The target was a DUF411 domain-containing protein from Rhizobiaceae.

Target sequence: MKRRAFFCFAIGAALTPRAAAANEPEMVVHKDPYCGCCEAWASAFADAGFAVDVRDEKDMEAVKKGLKVPPTLQGCHTATVEGYFLEGHVPLDTAFRLLKEKPALAGLAVAGMPKGSLGMGTDPGASYDVMAIPKNGGLPYVYASVRPT

Starting minibinder sequence: GHLEERLEELHELQRRLFRLVSRYEYARRVDPRDFREFEELLEEFEDLYEELVEEAEEEGYDDPKFLKYLRWAESYGEIFRDALEELRRKIRRQ

Co-folded model of the target and the binder:
Amino acid sequence: MKRRAFFCFAIGAALTPRAAAANEPEMVVHKDPYCGCCEAWASAFADAGFAVDVRDEKDMEAVKKGLKVPPTLQGCHTATVEGYFLEGHVPLDTAFRLLKEKPALAGLAVAGMPKGSLGMGTDPGASYDVMAIPKNGGLPYVYASVRPT
Amino acid sequence: GHLEERLEELHELQRRLFRLVSRYEYARRVDPRDFREFEELLEEFEDLYEELVEEAEEEGYDDPKFLKYLRWAESYGEIFRDALEELRRKIRRQ
């Protein structure tokens, strides 16, 4: 009887703290030590709720080769999250879509360092594709397109 | 060595500039202290970049990795200049 009376709490609905029951998605970001835009990209994911582990690499080519990132689609950094790679300046919204839908892909890629992509400043005129790399050997295809606004 | 130390200085300027770019990407208002800091850091970055280019040319230093970093820094300079113009526009509206 007393145990039940102790902590009956009907705290008002006004401000109930949400208990964070789920783990933060863990992400590893491999980058060249001098890649400033890679750090900006990683910081944006940390701010969005990812548990980000940034690793400086002397040999980024070995990382990309080990993950089978297509040479024609390579960016400046390579991240891994939930069994996918994210190559280069993949936007937050496409990364969230990937992790929600969990498609049969090896990863996503943004080739190069497009001006206005995540971590490369803001540019309303930015135009680039996010490429999907299929698991088990299919041809890469356009997953999402960023176009001028 | 001297070029390596200067590269580390350039890297630190890049980190500080990118942090400010990220802080203001979606901000409506700009702290005038941050705007002054951005201007000062960008001038320092541009001066150091030019100095590195000149020293490498004078010494005939052509290490492929070093040259890659200079190309990255050139691209970053464009981003930082665009960001400065955007911050300037926001301050004029305040």

None of these binders was made or assayed, so all structures and effects on binding are predictions.

The first mutant, V21->E, replaced a valine in the binder's helix 1 that had no stable target contact. Predicted affinity increased, and this became the working design. The glutamate only grazed target G121 and T122, but binder L7 gained packing against target Y34, and binder Y76 added contacts with target G36 and C37, suggesting a partly indirect benefit.

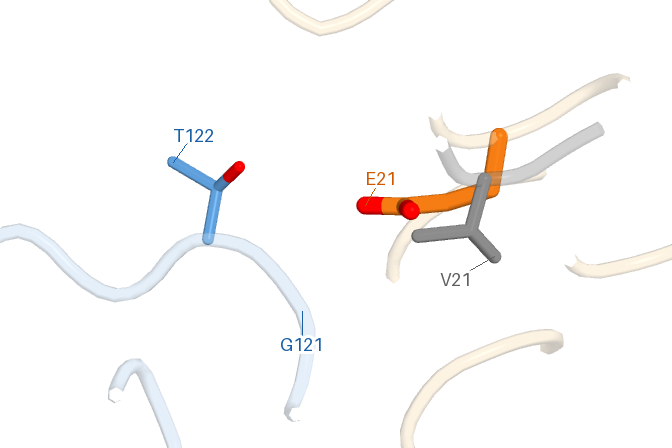
V21->E near target G121 and T122, with the old side chain gray, the new one orange and target residues blue. The close-ups each come from a single predicted structure, whose polar contacts are dashed; only those that persist from model to model count as bonds in the text.

In F18->M/E25->D, the original phenylalanine lay against target G36, C37 and A40, while the glutamate brushed target T122. The mutant came out far behind in the prediction. Methionine missed target C37, and binder Y76 traded its backbone hydrogen bond to target G36 for one to G119. A broad ring may cover these small residues better, although the two mutations were not separated.

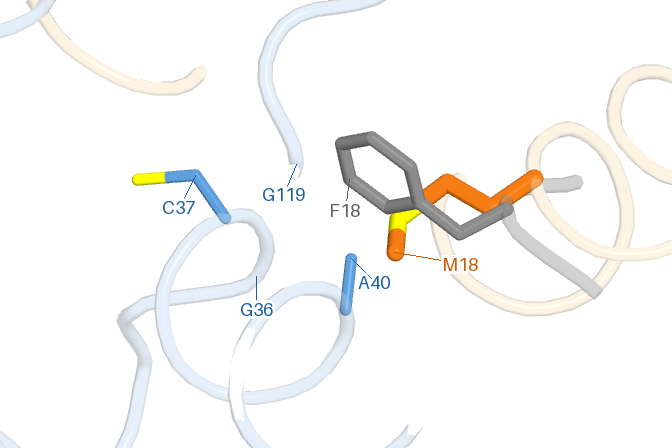
F18->M with target G36, C37, A40 and G119.

K65->E/K68->E reversed two charges in helix 3, where binder K65 hydrogen-bonded to the backbone of target K58 and binder K68 formed a salt bridge with target D32. Predicted affinity decreased sharply. No reliable binding pose emerged, plausibly because the new carboxylates repelled that aspartate.

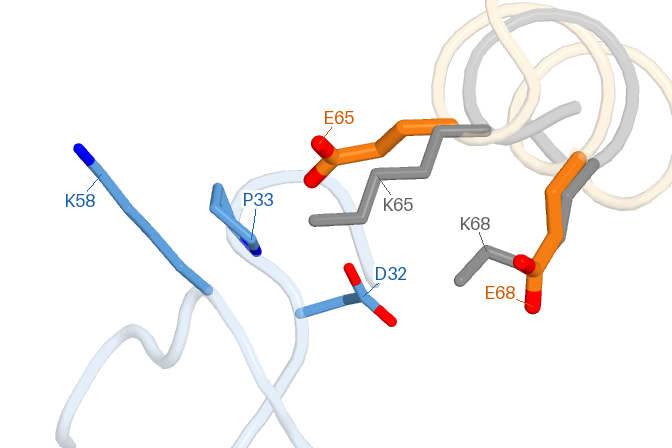
K65->E/K68->E laid onto the earlier pose, with target D32, P33 and K58.

L7->Q exchanged a helix 1 leucine that rested against target Y34. The result was expected to be a weaker binder. In this mutant the glutamine made no lasting contact, and a new hydrogen bond from binder Q14 to the backbone of target Y34 apparently did not compensate.

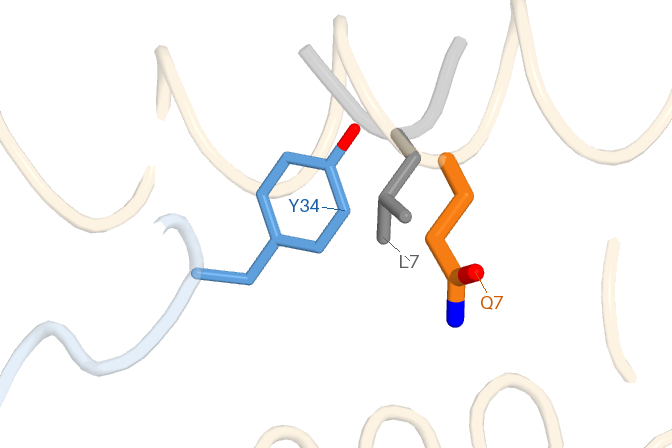
L7->Q beside target Y34.

H11->Y/Y69->F altered two residues flanking target Y34, of which the histidine also hydrogen-bonded to target E39 and the tyrosine to target D32. Predicted affinity decreased. Binder Y11 preserved the histidine's contacts, whereas F69, lacking a hydroxyl, lost both bonding and packing with target D32. That loss seemed the likelier cause.

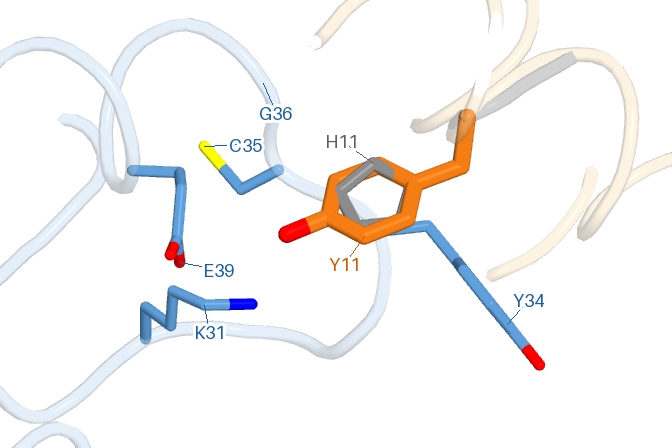
H11->Y, with the old binder laid onto the new pose, near target K31, Y34, C35, G36 and E39.

Q14->F/F18->V/W72->D changed a glutamine skimming target Y34 and G36, the phenylalanine over target G36, C37 and A40, and a helix 3 tryptophan set against target D32, Y34, C35 and M113. A much weaker binder was expected. The complex could not be modelled with confidence, probably because removing two large rings stripped away much of its packing.

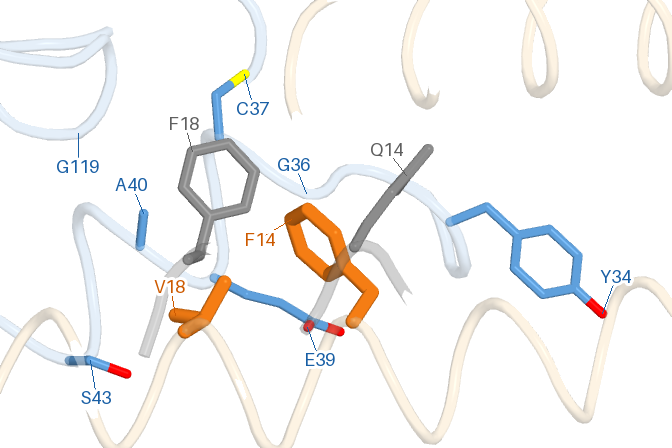
Q14->F/F18->V around target Y34, G36, C37 and A40.

K68->R/W72->L replaced the same tryptophan together with the lysine paired with target D32. The prediction put this mutant far behind. Again no dependable pose was found. Since arginine retained the positive charge, suspicion fell on the leucine, which cannot span the surface that an indole ring covers.

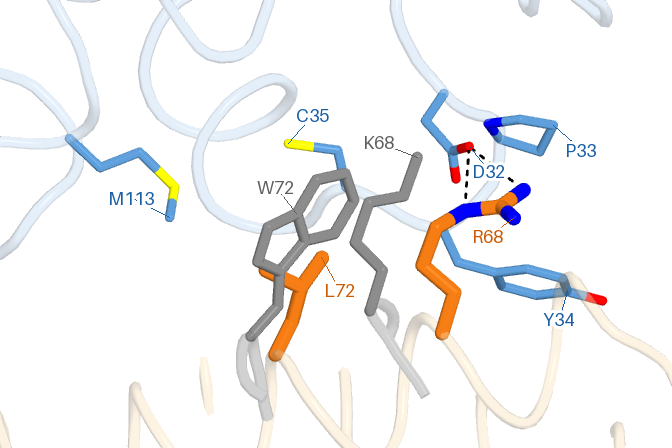
K68->R/W72->L with target D32, Y34, C35 and M113.

I79->V shortened a helix 3 side chain lying against target M120. Predicted affinity was essentially unchanged, and the isoleucine stayed. Valine still reached the methionine, and binder Y76 gained packing with target M113 and M120, so either branched hydrophobic residue appeared adequate.

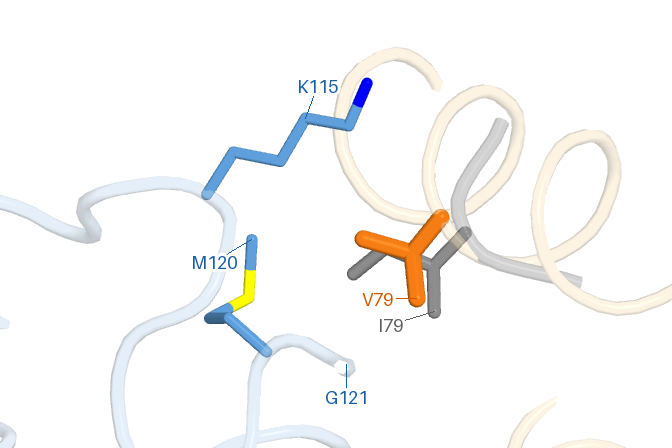
I79->V near target K115, M120 and G121.

S75->Q/E78->D involved two helix 3 residues without persistent target contacts. This pair came out ahead in the prediction and entered the working design. Binder Q75 lightly touched target M113 and M120, while binder D78 remained unengaged, so the contacts offered little explanation.

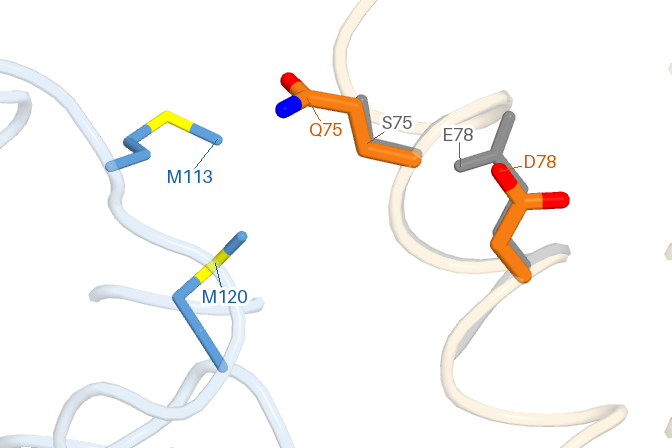
S75->Q/E78->D with target M113 and M120.

E21->L/D82->F substituted the glutamate near target G121 and T122 and a helix 3 aspartate salt-bridged to target K115. There was a large decrease in predicted affinity. Leucine found no stable partner, phenylalanine merely brushed target T122, and helix 1 lost contacts with target Y34 and E39. Both sites probably suited polar groups, as neither replacement could pair with a charge or offer a side-chain hydrogen bond.

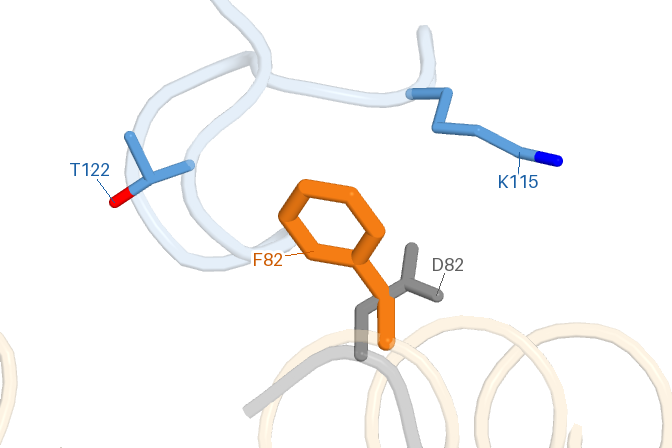
D82->F beside target K115 and T122.

S22->Y/G60->E changed a helix 1 serine and a loop glycine, neither in regular contact with the target. The mutant was expected to be a far weaker binder. Although the tyrosine hydrogen-bonded to target D47, binder H11, F18 and Y76 lost interactions with target E39, A40 and G36, respectively. The bulky ring may have shifted the binder, or the loop may have needed glycine's flexibility.

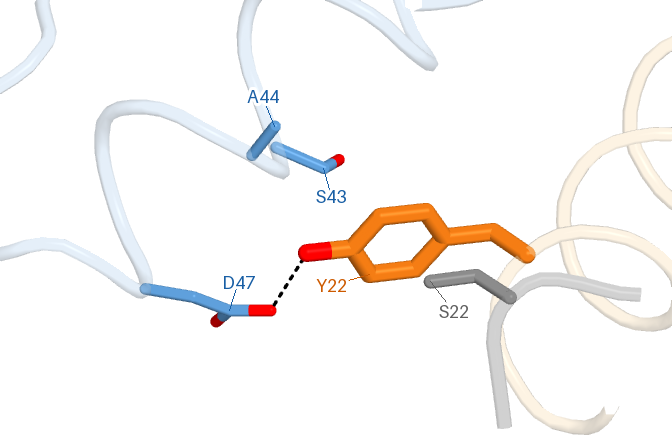
S22->Y near target S43, A44 and D47.

In L7->F/Y69->F, both original residues contacted target Y34, and the tyrosine also engaged target D32. Predicted affinity fell steeply. Both phenylalanines packed against target Y34, but binder F69 again lost target D32. This pointed to a role for the tyrosine, although Y69->F was never examined alone.

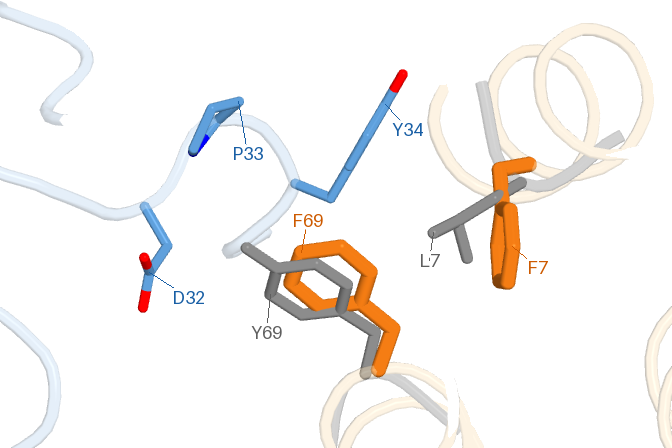
L7->F/Y69->F with target D32, P33 and Y34.

E8->M/I79->K replaced a helix 1 glutamate hydrogen-bonded to target Y34 and the isoleucine on target M120. It finished well behind the working design in the prediction. Methionine kept the packing without the hydrogen bond, lysine lay along target M120 and G121, and binder H11 and R15 lost their polar links to target E39. Those losses, or a charge placed at a hydrophobic site, could have been responsible.

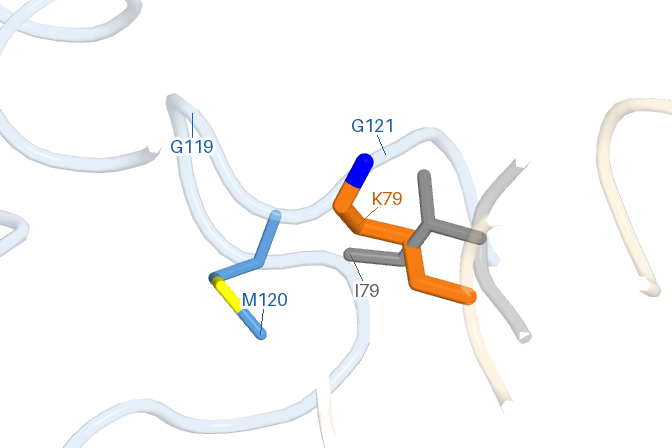
I79->K beside target G119, M120 and G121.

L7->Q/E25->A changed the leucine on target Y34 and the glutamate grazing target T122. Predicted affinity increased, and both mutations were carried forward. This time the glutamine packed against target Y34. Target T122 gained a hydrogen bond from binder E21 and packing from binder Y26, although binder Y69 lost its hydrogen bond to target D32. Because L7->Q alone had been unfavorable in an earlier background, the alanine was the likelier contributor, perhaps by letting its neighbors approach the target loop.

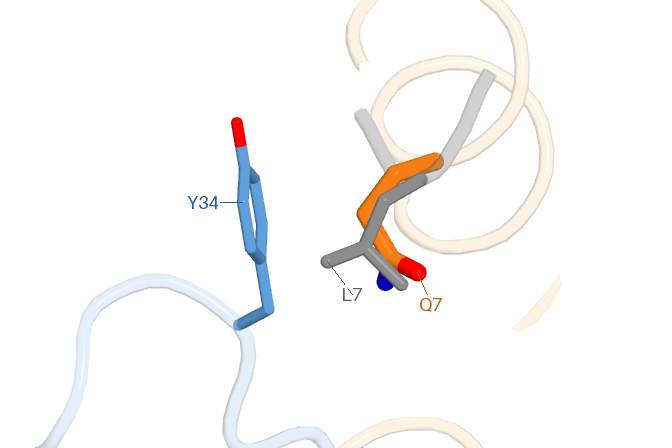
L7->Q next to target Y34.

R19->Y/E21->T exchanged a helix 1 arginine without a steady partner and the glutamate that now packed against target G121 and hydrogen-bonded to the backbone and side chain of target T122. A weaker binder was expected. The tyrosine stayed unengaged, the threonine only skimmed target G121, and binder Y69 lost its packing with target D32. Threonine was probably too short to reproduce the glutamate's bonds.

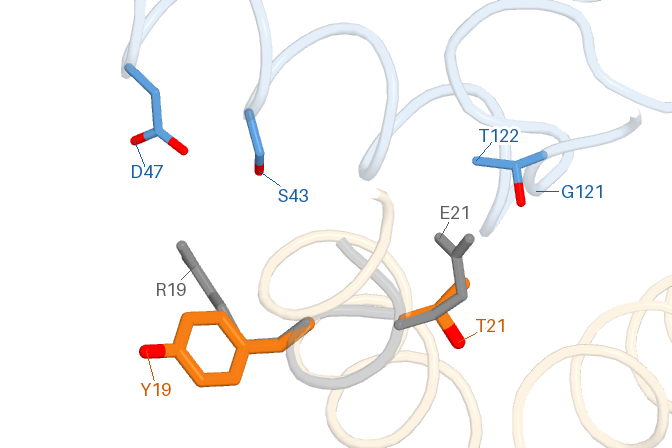
R19->Y/E21->T with target S43, D47, G121 and T122.

E8->V/R15->Q/A25->G altered three helix 1 residues, which respectively hydrogen-bonded to target Y34, formed a salt bridge with target E39 and brushed target T122. The mutant came out about level in the prediction and was not adopted. Valine still packed against target Y34, glutamine both bonded to and packed against target E39, and glycine remained marginal. Keeping these partners engaged seemed to matter more than the type of interaction.

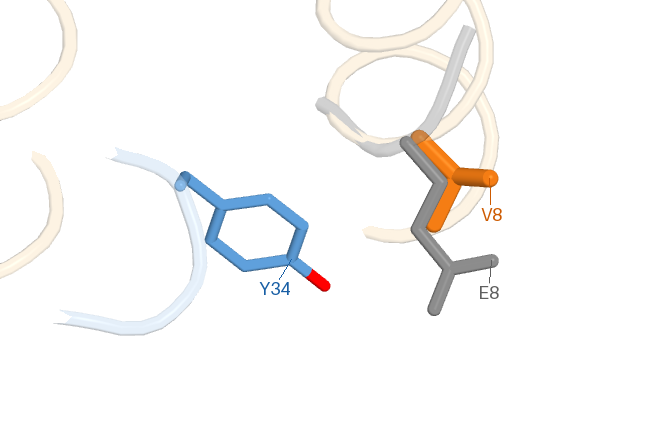
E8->V beside target Y34.

Q14->E/R23->K/E43->R changed the glutamine bordering target Y34 and G36, along with residues in helices 1 and 2 that lacked stable target contacts. The mutant was expected to be a stronger binder and became the working design. Binder E14 remained marginal, K23 and R43 found no partners, and binder Y26 lost its packing with target T122. The contacts therefore did not account for the gain.

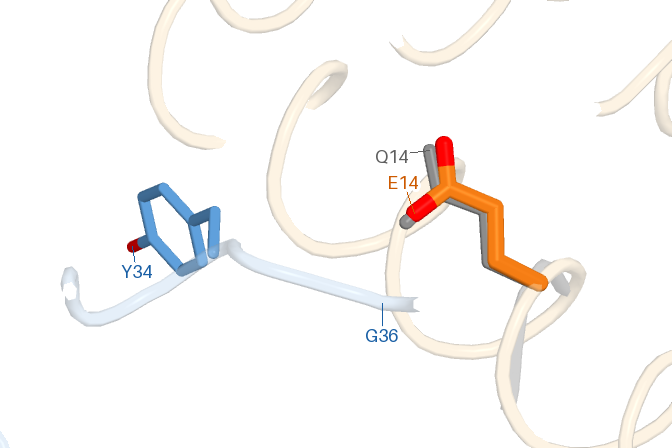
Q14->E near target Y34 and G36.

This last mutant was the best overall, with a confidently modelled interface and a predicted affinity far above that of the starting design. It carried L7->Q/Q14->E/V21->E/R23->K/E25->A/E43->R/S75->Q/E78->D.

Final sequence: GHLEERQEELHELERRLFRLESKYAYARRVDPRDFREFEELLREFEDLYEELVEEAEEEGYDDPKFLKYLRWAEQYGDIFRDALEELRRKIRRQ

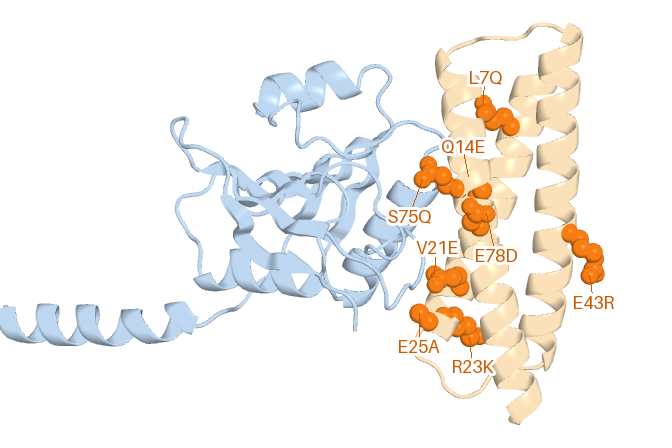
The final complex, with the target pale blue, the binder pale orange and side chains differing from the start as orange spheres.

Taken together, the predictions favored an aromatic center, in which binder F18 and Y76 covered target G36 and C37, binder W72 spanned target D32, C35 and M113, and binder Y69 lay against target D32 and Y34. Binder positions 7, 8 and 11 supplied further packing around target Y34, and a branched hydrophobic residue at binder position 79 suited target M120.

Around this center, they favored complementary polar groups: binder K65 and K68 for target D32, binder D82 for target K115, and hydrogen-bond donors at binder positions 11 and 15 for target E39. Target G121 and T122 were best engaged by binder E21, with a small residue at binder position 25. The changes to avoid, inferred mostly from combined mutations, were removing the binder's rings at 18 or 72, dropping its hydroxyl at 69, placing acids opposite target D32, and replacing binder E21 and D82 with hydrophobic residues.